# Tuning an antibody Fv against an EthD domain protein

The target is an EthD domain-containing protein from Sphingopyxis macrogoltabida, possibly shown as just one domain. The site spans a helix bearing both charged and hydrophobic side chains, neighbouring strands and several loops.

Target sequence: MPNERGTVVIVSKLIVLSNPVEGKEDEFNKWYDQQHVPDIMRVPGVVGAQRFRGGAGTKSGVGSFRYLAIFDIESPEPGLVVDEIMRRSGTDEMPRSDAISSTRFAMLYEPIGNRLEKA

Starting Fv sequence: VH: EVQLQQSGAELVRPGSSVKISCKGSGYDFTFLYINWVKQRPGQGLEWIGQILALYDYINYNGKFKGKATLTADKSSSTAYMQLSSLTSEDSAVYFCASTRNRYYSSESFWGQGTSVTVSS VL: DIVLTQSPASLTVSLGQRATISCRASESIDDFGQTFLHWYQQKPGQPPKLLIYRASNLASGIPARFSGSGSRTDFTLTINPVEADDVATYYCQQDFGRPLTFGGGTKLEIK

Backbone model:
């Protein structure tokens, strides 16, 4: 989507699936809500964030994630915004918690069509 | 397509400094990581550091702190590496190499290399 | 620093045969389901050329006889079948951590 269109705001999505370490779910959510999301929102190019919890019966494990975060990224190079998030992670700018499990997944998605809304 | 053109070979004296340029074209230079890599004759590859103009980000291999200084000029789409206090150990080919980002880029572009010979 | 250990240091194969090159990282270089291991080919007098990115993805313009596999710490580059044009030195490289590091290289020769 070229920037010259002028009438369409194109927002890529960074999808982050994660699990708390066993027994540390409260610590995980506190860190994620109070520290991690605010830190990510300070990265230039991040324009929105929302967290979700899996429905009843969702378990932590390989191929199974209890938590989803969706970050809205507006940039000519969304991959560089992701790189910057990852570069900051674990530094004073974006402290990492011991409560996040190594069972985690992230992927950047670009729009391939217009957003459709019901009239 | 990204193209990187490096400055020509340098023959320099011990104790002096040299500044190598790497001019990018075919893409917005500010969105490129520019990496610098050293290769001594018959030897492997050694990462010196990188610069990303978009975020004013510079990172050095600790081994090269004090030896190498990385800069970039956005207006000329040119990255520079200065090597100081040259010794025979600095005689090598130096490459600049770029990527657009490390997570979702399938491309890596390399300059042709710049030979630096430190000779007394 | 993340150390990448390649084996073998040199490899001699016949035309049409399979070549297998190993790269082992001193620690896991995966996170968030992504692998930060790349393979380069370098011929004398030339800059390195990207073959495989993120362990298993074929770079643009690279023939399908090159393939990569592995995760975490153990990675393999496979060339099958080997052709005369494949005489080169091969390097693995990681960009998970800083500094970026390369393996020591594997020279491929044809007998």
């Amino acid at each position: 989507m070229p920037n010259e269109r002028g009438t369409v705001v194109i927002v890529s999505k960074l999808i982050v699936l994660s699990n708390p370490v066993e027994g540390k779910e409260d610590e995980f959510n506190k860190w994620y809500d109070q520290q991690h999301v605010p830190d990510i929102m300070r990265v230039p190019g991040v324009v929105g964030a929302q967290r979700f919890r899996g429905g009843a019966g969702t378990k932590s494990g390989v191929g199974s994630f209890r938590y989803l975060a969706i970050f809205d990224i507006e940039s000519p190079e969304p991959g560089l915004v992701v790189d910057e998030i990852m570069r900051r992670s674990g530094t004073d700018e974006m402290p990492r918690s011991d409560a996040i499990s190594s069972t985690r997944f992230a992927m950047l998605y670009e729009p391939i069509g217009n957003r459709l809304e019901k009239a | 397509e990204v193209q990187l053109q490096q400055s020509g070979a340098e023959l320099v004296r011990p104790g002096s400094s040299v500044k190598i340029s790497c001019k990018g074209s075919g893409y917005d230079f500010t969105f490129l990581y520019i990496n610098w890599v050293k290769q001594r004759p018959g030897q492997g590859l050694e990462w010196i550091g990188q610069i990303l103009a978009l975020y004013d980000y510079i990172n050095y291999n600790g081994k090269f702190k004090g030896k190498a200084t990385l800069t970039a000029d956005k207006s000329s789409s040119t990255a520079y590496m200065q090597l100081s206090s040259l010794t025979s150990e600095d005689s090598a080919v130096y490459f600049c190499a770029s990527t657009r980002n490390r997570y979702y880029s399938s491309e890596s572009f390399w300059g042709q290399g710049t030979s630096v010979t430190v000779s007394s | 620093d993340i150390v990448l250990t390649q084996s073998p240091a040199s490899l001699t194969v016949s035309l049409g045969q399979r070549a297998t090159i190993s790269c082992r990282a001193s620690e896991s270089i995966d996170d968030f389901g992504q692998t930060f291991l790349h393979w380069y080919q370098q011929k004398p007098g030339q800059p390195p050329k990207l073959l495989i990115y993120r362990a298993s993805n074929l770079a643009s313009g690279i023939p399908a006889r090159f393939s990569g596999s592995g995760s975490r710490t153990d990675f393999t580059l496979t060339i099958n079948p080997v052709e005369a044009d494949d005489v080169a030195t091969y390097y693995c490289q990681q960009d998970f951590g800083r500094p970026l590091t390369f393996g020591g290289g594997t020279k491929l020769e044809i007998k």

Binder residues are marked HC (heavy chain) or LC (light chain), and unmarked residues belong to the target. Numbering runs sequentially along each chain rather than following an antibody scheme. All structures and binding changes here are computed, not measured in the laboratory.

The starting Fv is the first lead. Its HC loops gather around Glu77, Leu80 and Asp83, while LC CDR1 lies against Arg104 to Ala106.

## HC Asp27, HC Arg103 and LC Glu31

Carrying aspartate in place of HC Tyr27, arginine in place of HC Tyr103 and glutamate in place of LC Asp31, the complex is predicted to be far less stable than the current lead.

In the lead, HC Tyr27 packs against and hydrogen-bonds to Glu77, HC Tyr103 rests on Val82, Asp83 and Met86, and LC Asp31 forms a salt bridge with Arg104. Aspartate might repel Glu77, but the mutant has no reliable pose in which to check this.

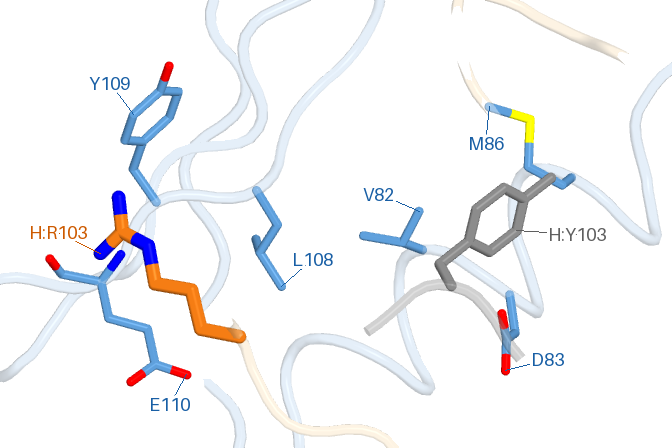
Arginine in place of HC Tyr103, overlaid on the lead's pose near Val82, Asp83 and Met86, with the old side chain gray, the new one orange and target residues blue. Here and below, any dashes link polar atoms that lie close in one sampled model; only those that persist from model to model count as bonds in the text.

## HC Ile27, HC Leu31 and LC Phe33

With isoleucine in place of HC Tyr27, leucine in place of HC Phe31 and phenylalanine in place of LC Gly33, predicted affinity moves sharply downward.

HC Phe31 normally covers Pro76, Glu77 and Leu80, while LC Gly33 only grazes Arg104 and Phe105. The mutant removes two interface rings and adds bulk at the glycine. With no dependable pose, these effects cannot be separated.

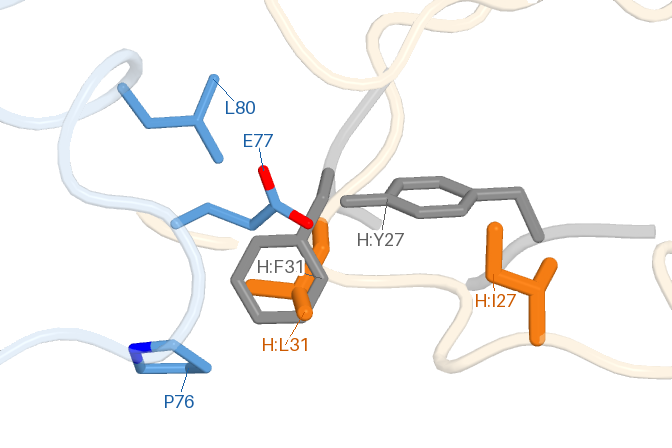
Leucine in place of HC Phe31 and isoleucine in place of HC Tyr27, near Pro76, Glu77 and Leu80.

## HC Trp27, HC Ile31 and HC Thr55

If tryptophan is put in place of HC Tyr27, isoleucine in place of HC Phe31 and threonine in place of HC Tyr55, binding is expected to fall steeply.

HC Tyr55 packs against Pro44, Leu80 and Glu84 and hydrogen-bonds to the Pro44 backbone. Threonine is probably too short to do the same, although the other substitutions may contribute and the mutant's placement is uncertain.

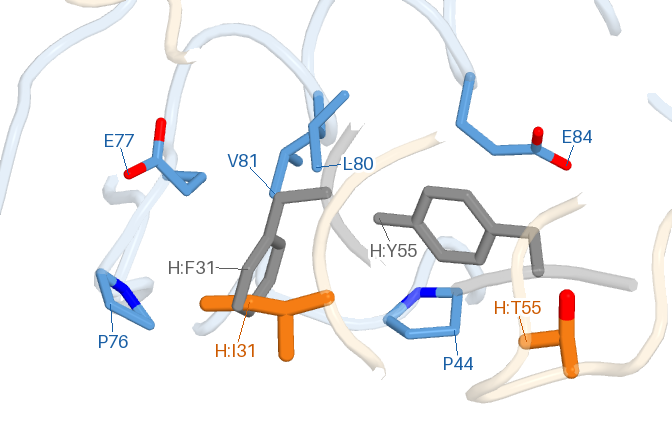
Threonine in place of HC Tyr55 and isoleucine in place of HC Phe31, near Pro44, Pro76, Leu80 and Glu84.

## HC Tyr101, LC Tyr32 and LC Phe100

In the mutant with tyrosine in place of HC Asn101, tyrosine in place of LC Phe32 and phenylalanine in place of LC Leu100, predicted recognition is better. It becomes the current lead.

HC Tyr101 still packs on Gly79 and Leu80. LC Tyr32 keeps the old ring's contacts with Val16, Met86 and Arg104 to Ala106, including a backbone hydrogen bond to Ala106. LC 100 makes no lasting contact in either form. Some interactions disappear, including the salt bridge from HC Arg102 to Asp83, so the contacts do not explain the gain.

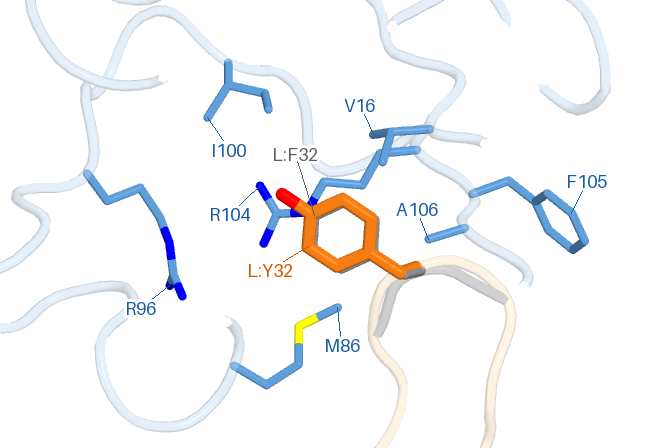
Tyrosine in place of LC Phe32, beside Val16, Met86 and Arg104 to Ala106.

## HC Tyr31, HC Gln102 and LC Leu34

Carrying tyrosine in place of HC Phe31, glutamine in place of HC Arg102 and leucine in place of LC Gln34, the modelled complex appears about as stable as the current lead, which is retained.

HC Tyr31 preserves the packing on Pro76, Glu77 and Leu80. HC 102 loses a backbone hydrogen bond to Asp83, and LC 34 loses its faint contact with Phe105 to Met107. Those interactions may matter little, or small effects may cancel.

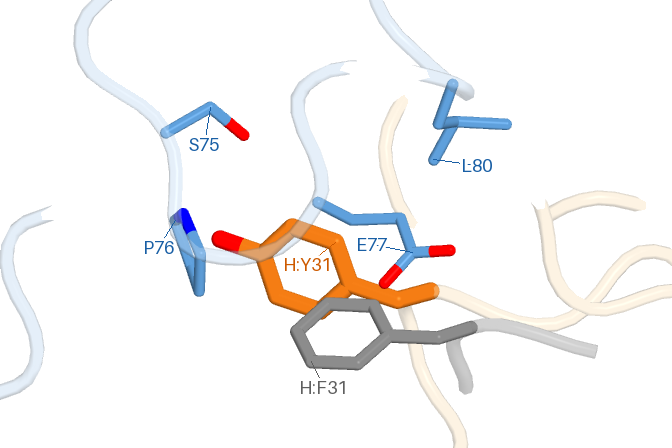
Tyrosine in place of HC Phe31, beside Pro76, Glu77 and Leu80.

## HC Tyr31, HC Asn52 and HC Phe103

With tyrosine in place of HC Phe31, asparagine in place of HC Leu52 and phenylalanine in place of HC Tyr103, computed affinity moves upward. All three substitutions are carried forward.

HC Tyr31 again keeps its packing. HC 52 gives up a light touch on Leu80, and HC 103 releases Asp83 and Met86. Meanwhile, the unchanged HC Tyr33 gains a hydrogen bond to Glu84. That may help, but no single substitution can be credited.

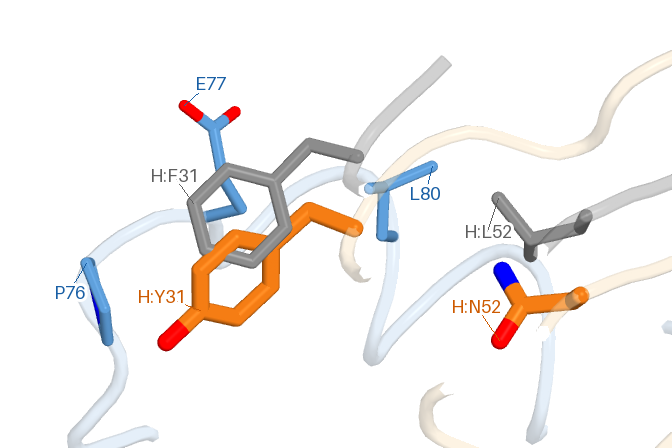
Tyrosine in place of HC Phe31 and asparagine in place of HC Leu52, near Pro76, Glu77 and Leu80.

## HC His55, HC Ile57 and LC Trp33

If histidine is put in place of HC Tyr55, isoleucine in place of HC Tyr57 and tryptophan in place of LC Gly33, binding is predicted to drop greatly.

In the lead, HC Tyr55 rests on Pro44 and Glu84, and HC Tyr57 on Arg87. Smaller side chains could weaken that packing, and tryptophan could crowd Arg104 and Phe105. No credible pose emerges to distinguish these possibilities.

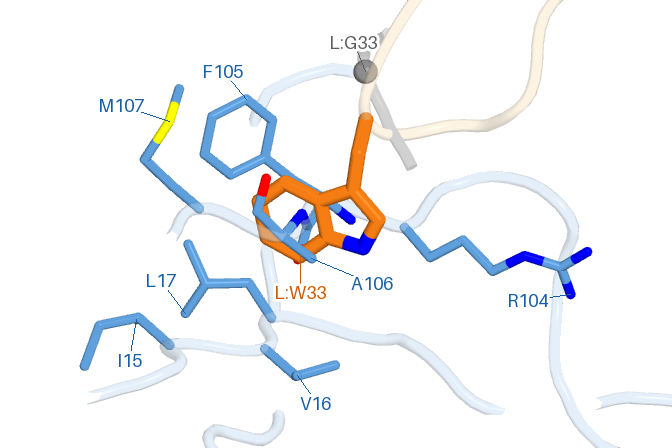
Tryptophan in place of LC Gly33, overlaid on the lead's pose near Arg104 and Phe105.

## HC Trp31, HC Leu33 and HC Arg103

In the mutant with tryptophan in place of HC Tyr31, leucine in place of HC Tyr33 and arginine in place of HC Phe103, predicted recognition is much poorer.

Tryptophan may be too large for the patch at Pro76, Glu77 and Leu80. Leucine cannot hydrogen-bond to Glu84, and arginine adds charge where phenylalanine has no stable contact. The pose is unresolved, and so is the cause.

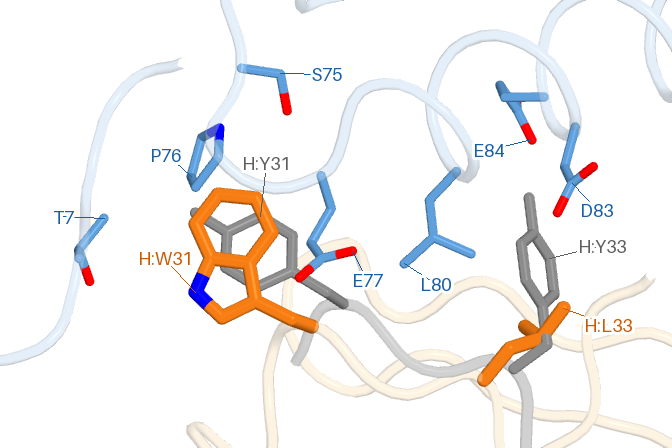
Tryptophan in place of HC Tyr31 and leucine in place of HC Tyr33, overlaid on the lead's pose near Pro76, Leu80 and Glu84.

## HC Arg31, HC Gly55 and LC Glu33

Carrying arginine in place of HC Tyr31, glycine in place of HC Tyr55 and glutamate in place of LC Gly33, the complex is computed to be far less stable than the current lead.

Arginine could in principle pair with Glu77, and glutamate with Arg104, yet no trustworthy pose forms. Complementary charge apparently cannot offset removing two packed rings and replacing the glycine.

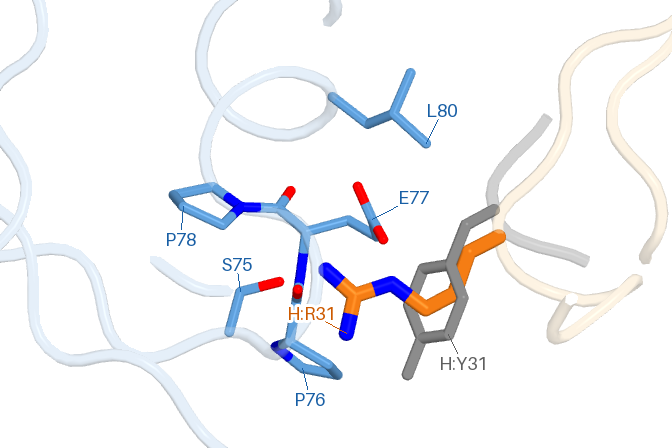
Arginine in place of HC Tyr31, overlaid on the lead's pose near Pro76, Glu77 and Leu80.

## LC Phe33

With phenylalanine in place of LC Gly33 as the only substitution, predicted affinity moves sharply downward.

Although the glycine merely brushes Arg104 and Phe105, replacing it is enough to leave the pose undefined. There may be no room for a ring, or the loop may need a backbone conformation that favors glycine. This substitution could also account for the earlier loss in the mutant that included it.

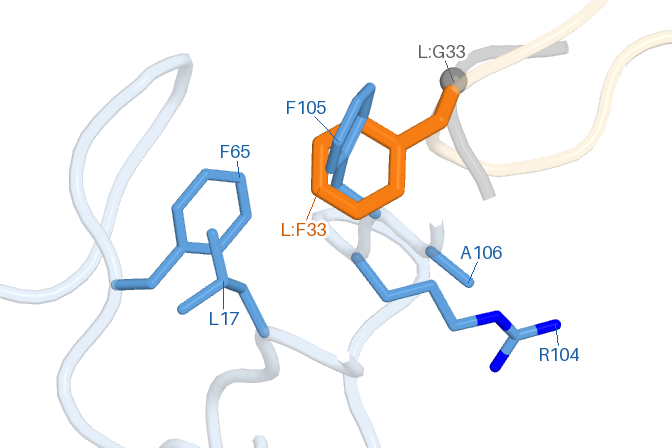
Phenylalanine in place of LC Gly33, overlaid on the lead's pose near Arg104, Phe105 and Ala106.

## HC Arg57, HC His102 and HC His103

If arginine is put in place of HC Tyr57, histidine in place of HC Arg102 and histidine in place of HC Phe103, binding is expected to go down.

HC Arg57 trades packing on Arg87 for salt bridges with Glu84 and Glu93, but sits close to the positive Arg88. At positions previously without stable contacts, HC His102 skims Glu77 and Gly79, and HC His103 packs on Met107 and Leu108. Repulsion and the lost ring may outweigh these additions.

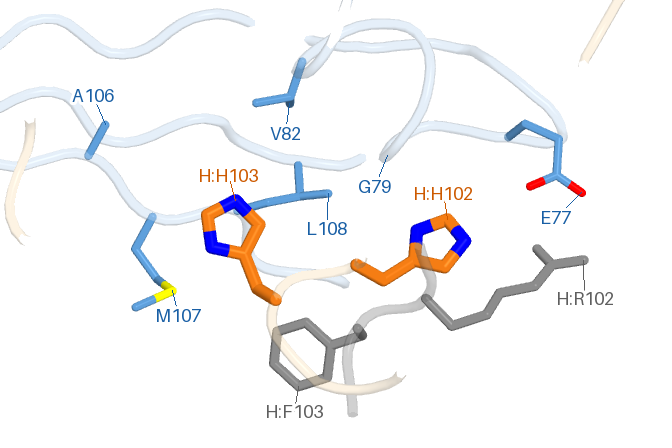
Histidines in place of HC Arg102 and HC Phe103 near Glu77, Gly79, Met107 and Leu108, with the lead overlaid on the mutant's pose.

## HC Pro33

In the mutant with proline in place of HC Tyr33, predicted recognition is better, making it the current lead.

Proline keeps the packing on Leu80 but cannot hydrogen-bond to Glu84. The pose shifts: HC Leu54 meets Leu80, HC Tyr55 reaches Val43 and HC Phe103 packs on Glu110, while LC Tyr32 leaves Met86. The compact, rigid residue plausibly lets its neighbours settle more closely against the target.

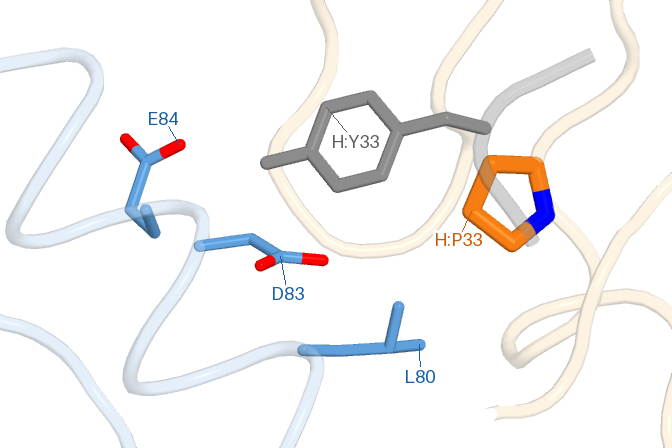
Proline in place of HC Tyr33, near Leu80, Asp83 and Glu84.

## HC Tyr33, HC Gln102 and HC Ile106

Carrying tyrosine in place of HC Pro33, glutamine in place of HC Arg102 and isoleucine in place of HC Ser106, the modelled complex appears less stable than the current lead.

The hydrogen bond to Glu84 returns, as does LC Tyr32's contact with Met86. However, HC Leu54 leaves Leu80, and HC Tyr55 loses Val43 and its hydrogen bond to Pro44. HC Gln102 hardly reaches Glu77, and HC 106 remains without lasting contact. Undoing the proline is the likeliest cause.

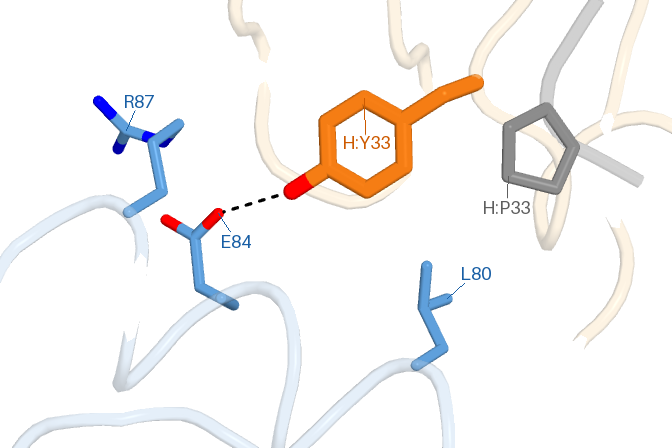
Tyrosine in place of HC Pro33, near Leu80, Glu84 and Arg87.

## LC Leu33

With leucine in place of LC Gly33, computed affinity moves far downward.

As with phenylalanine, no reliable pose remains. The trouble beside Arg104 and Phe105 therefore extends beyond aromatic rings, consistent with tight space or a backbone preference for glycine.

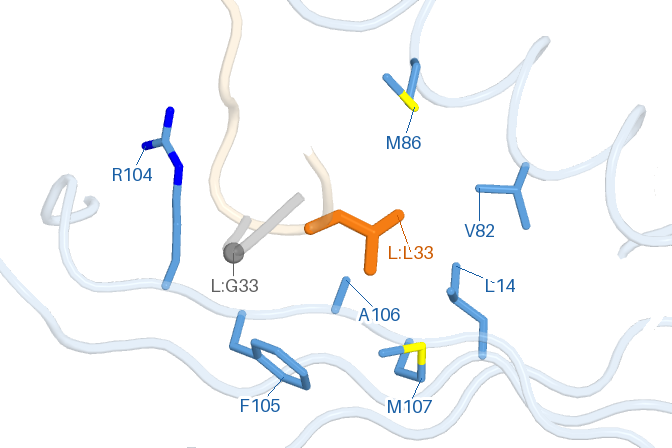
Leucine in place of LC Gly33, overlaid on the lead's pose near Arg104, Phe105 and Ala106.

## The final design

The best design is the HC Pro33 mutant, which also carries HC Tyr31, HC Asn52, HC Tyr101, HC Phe103, LC Tyr32 and LC Phe100. It has a confidently modelled interface and is predicted to bind far better than the starting Fv.

Final Fv sequence: VH: EVQLQQSGAELVRPGSSVKISCKGSGYDFTYLPINWVKQRPGQGLEWIGQINALYDYINYNGKFKGKATLTADKSSSTAYMQLSSLTSEDSAVYFCASTRYRFYSSESFWGQGTSVTVSS VL: DIVLTQSPASLTVSLGQRATISCRASESIDDYGQTFLHWYQQKPGQPPKLLIYRASNLASGIPARFSGSGSRTDFTLTINPVEADDVATYYCQQDFGRPFTFGGGTKLEIK

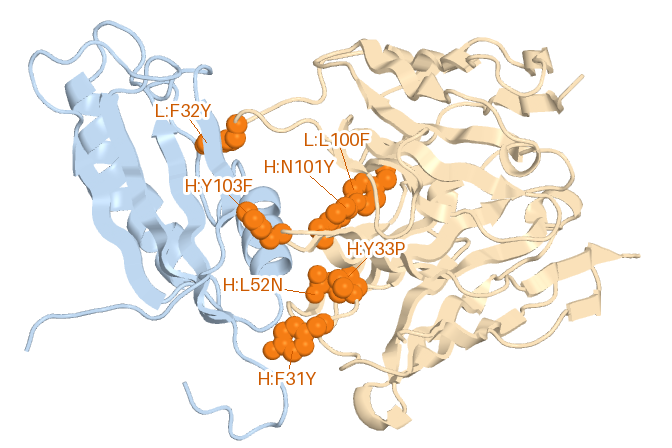
The final complex, with the target pale blue, the binder pale orange and side chains that differ from the start shown as orange spheres.

## What this target wants from a binder

The predictions favor hydrophobic packing around Leu80, supplied by an aromatic ring at HC 31, a compact proline at HC 33 and leucine at HC 54. Tyrosines at HC 27, HC 55 and HC 57 cover Glu77, Pro44 and Arg87, respectively. Every mutant replacing one of them fares worse, though always alongside other substitutions. Salt bridges from HC Arg100 to Glu77 and from LC Asp31 to Arg104 complement this packing.

On the strand side, the models favor an aromatic residue at LC 32, hydrogen bonds from its backbone and from LC Gln34 to the Ala106 backbone, and LC Phe36 against Met86. The clearest thing to avoid is replacing LC Gly33, despite how little it touches the target. Trading packed rings for charges also looks unpromising, and a hydrogen bond to Glu84 appears less valuable than the fit of the surrounding loops.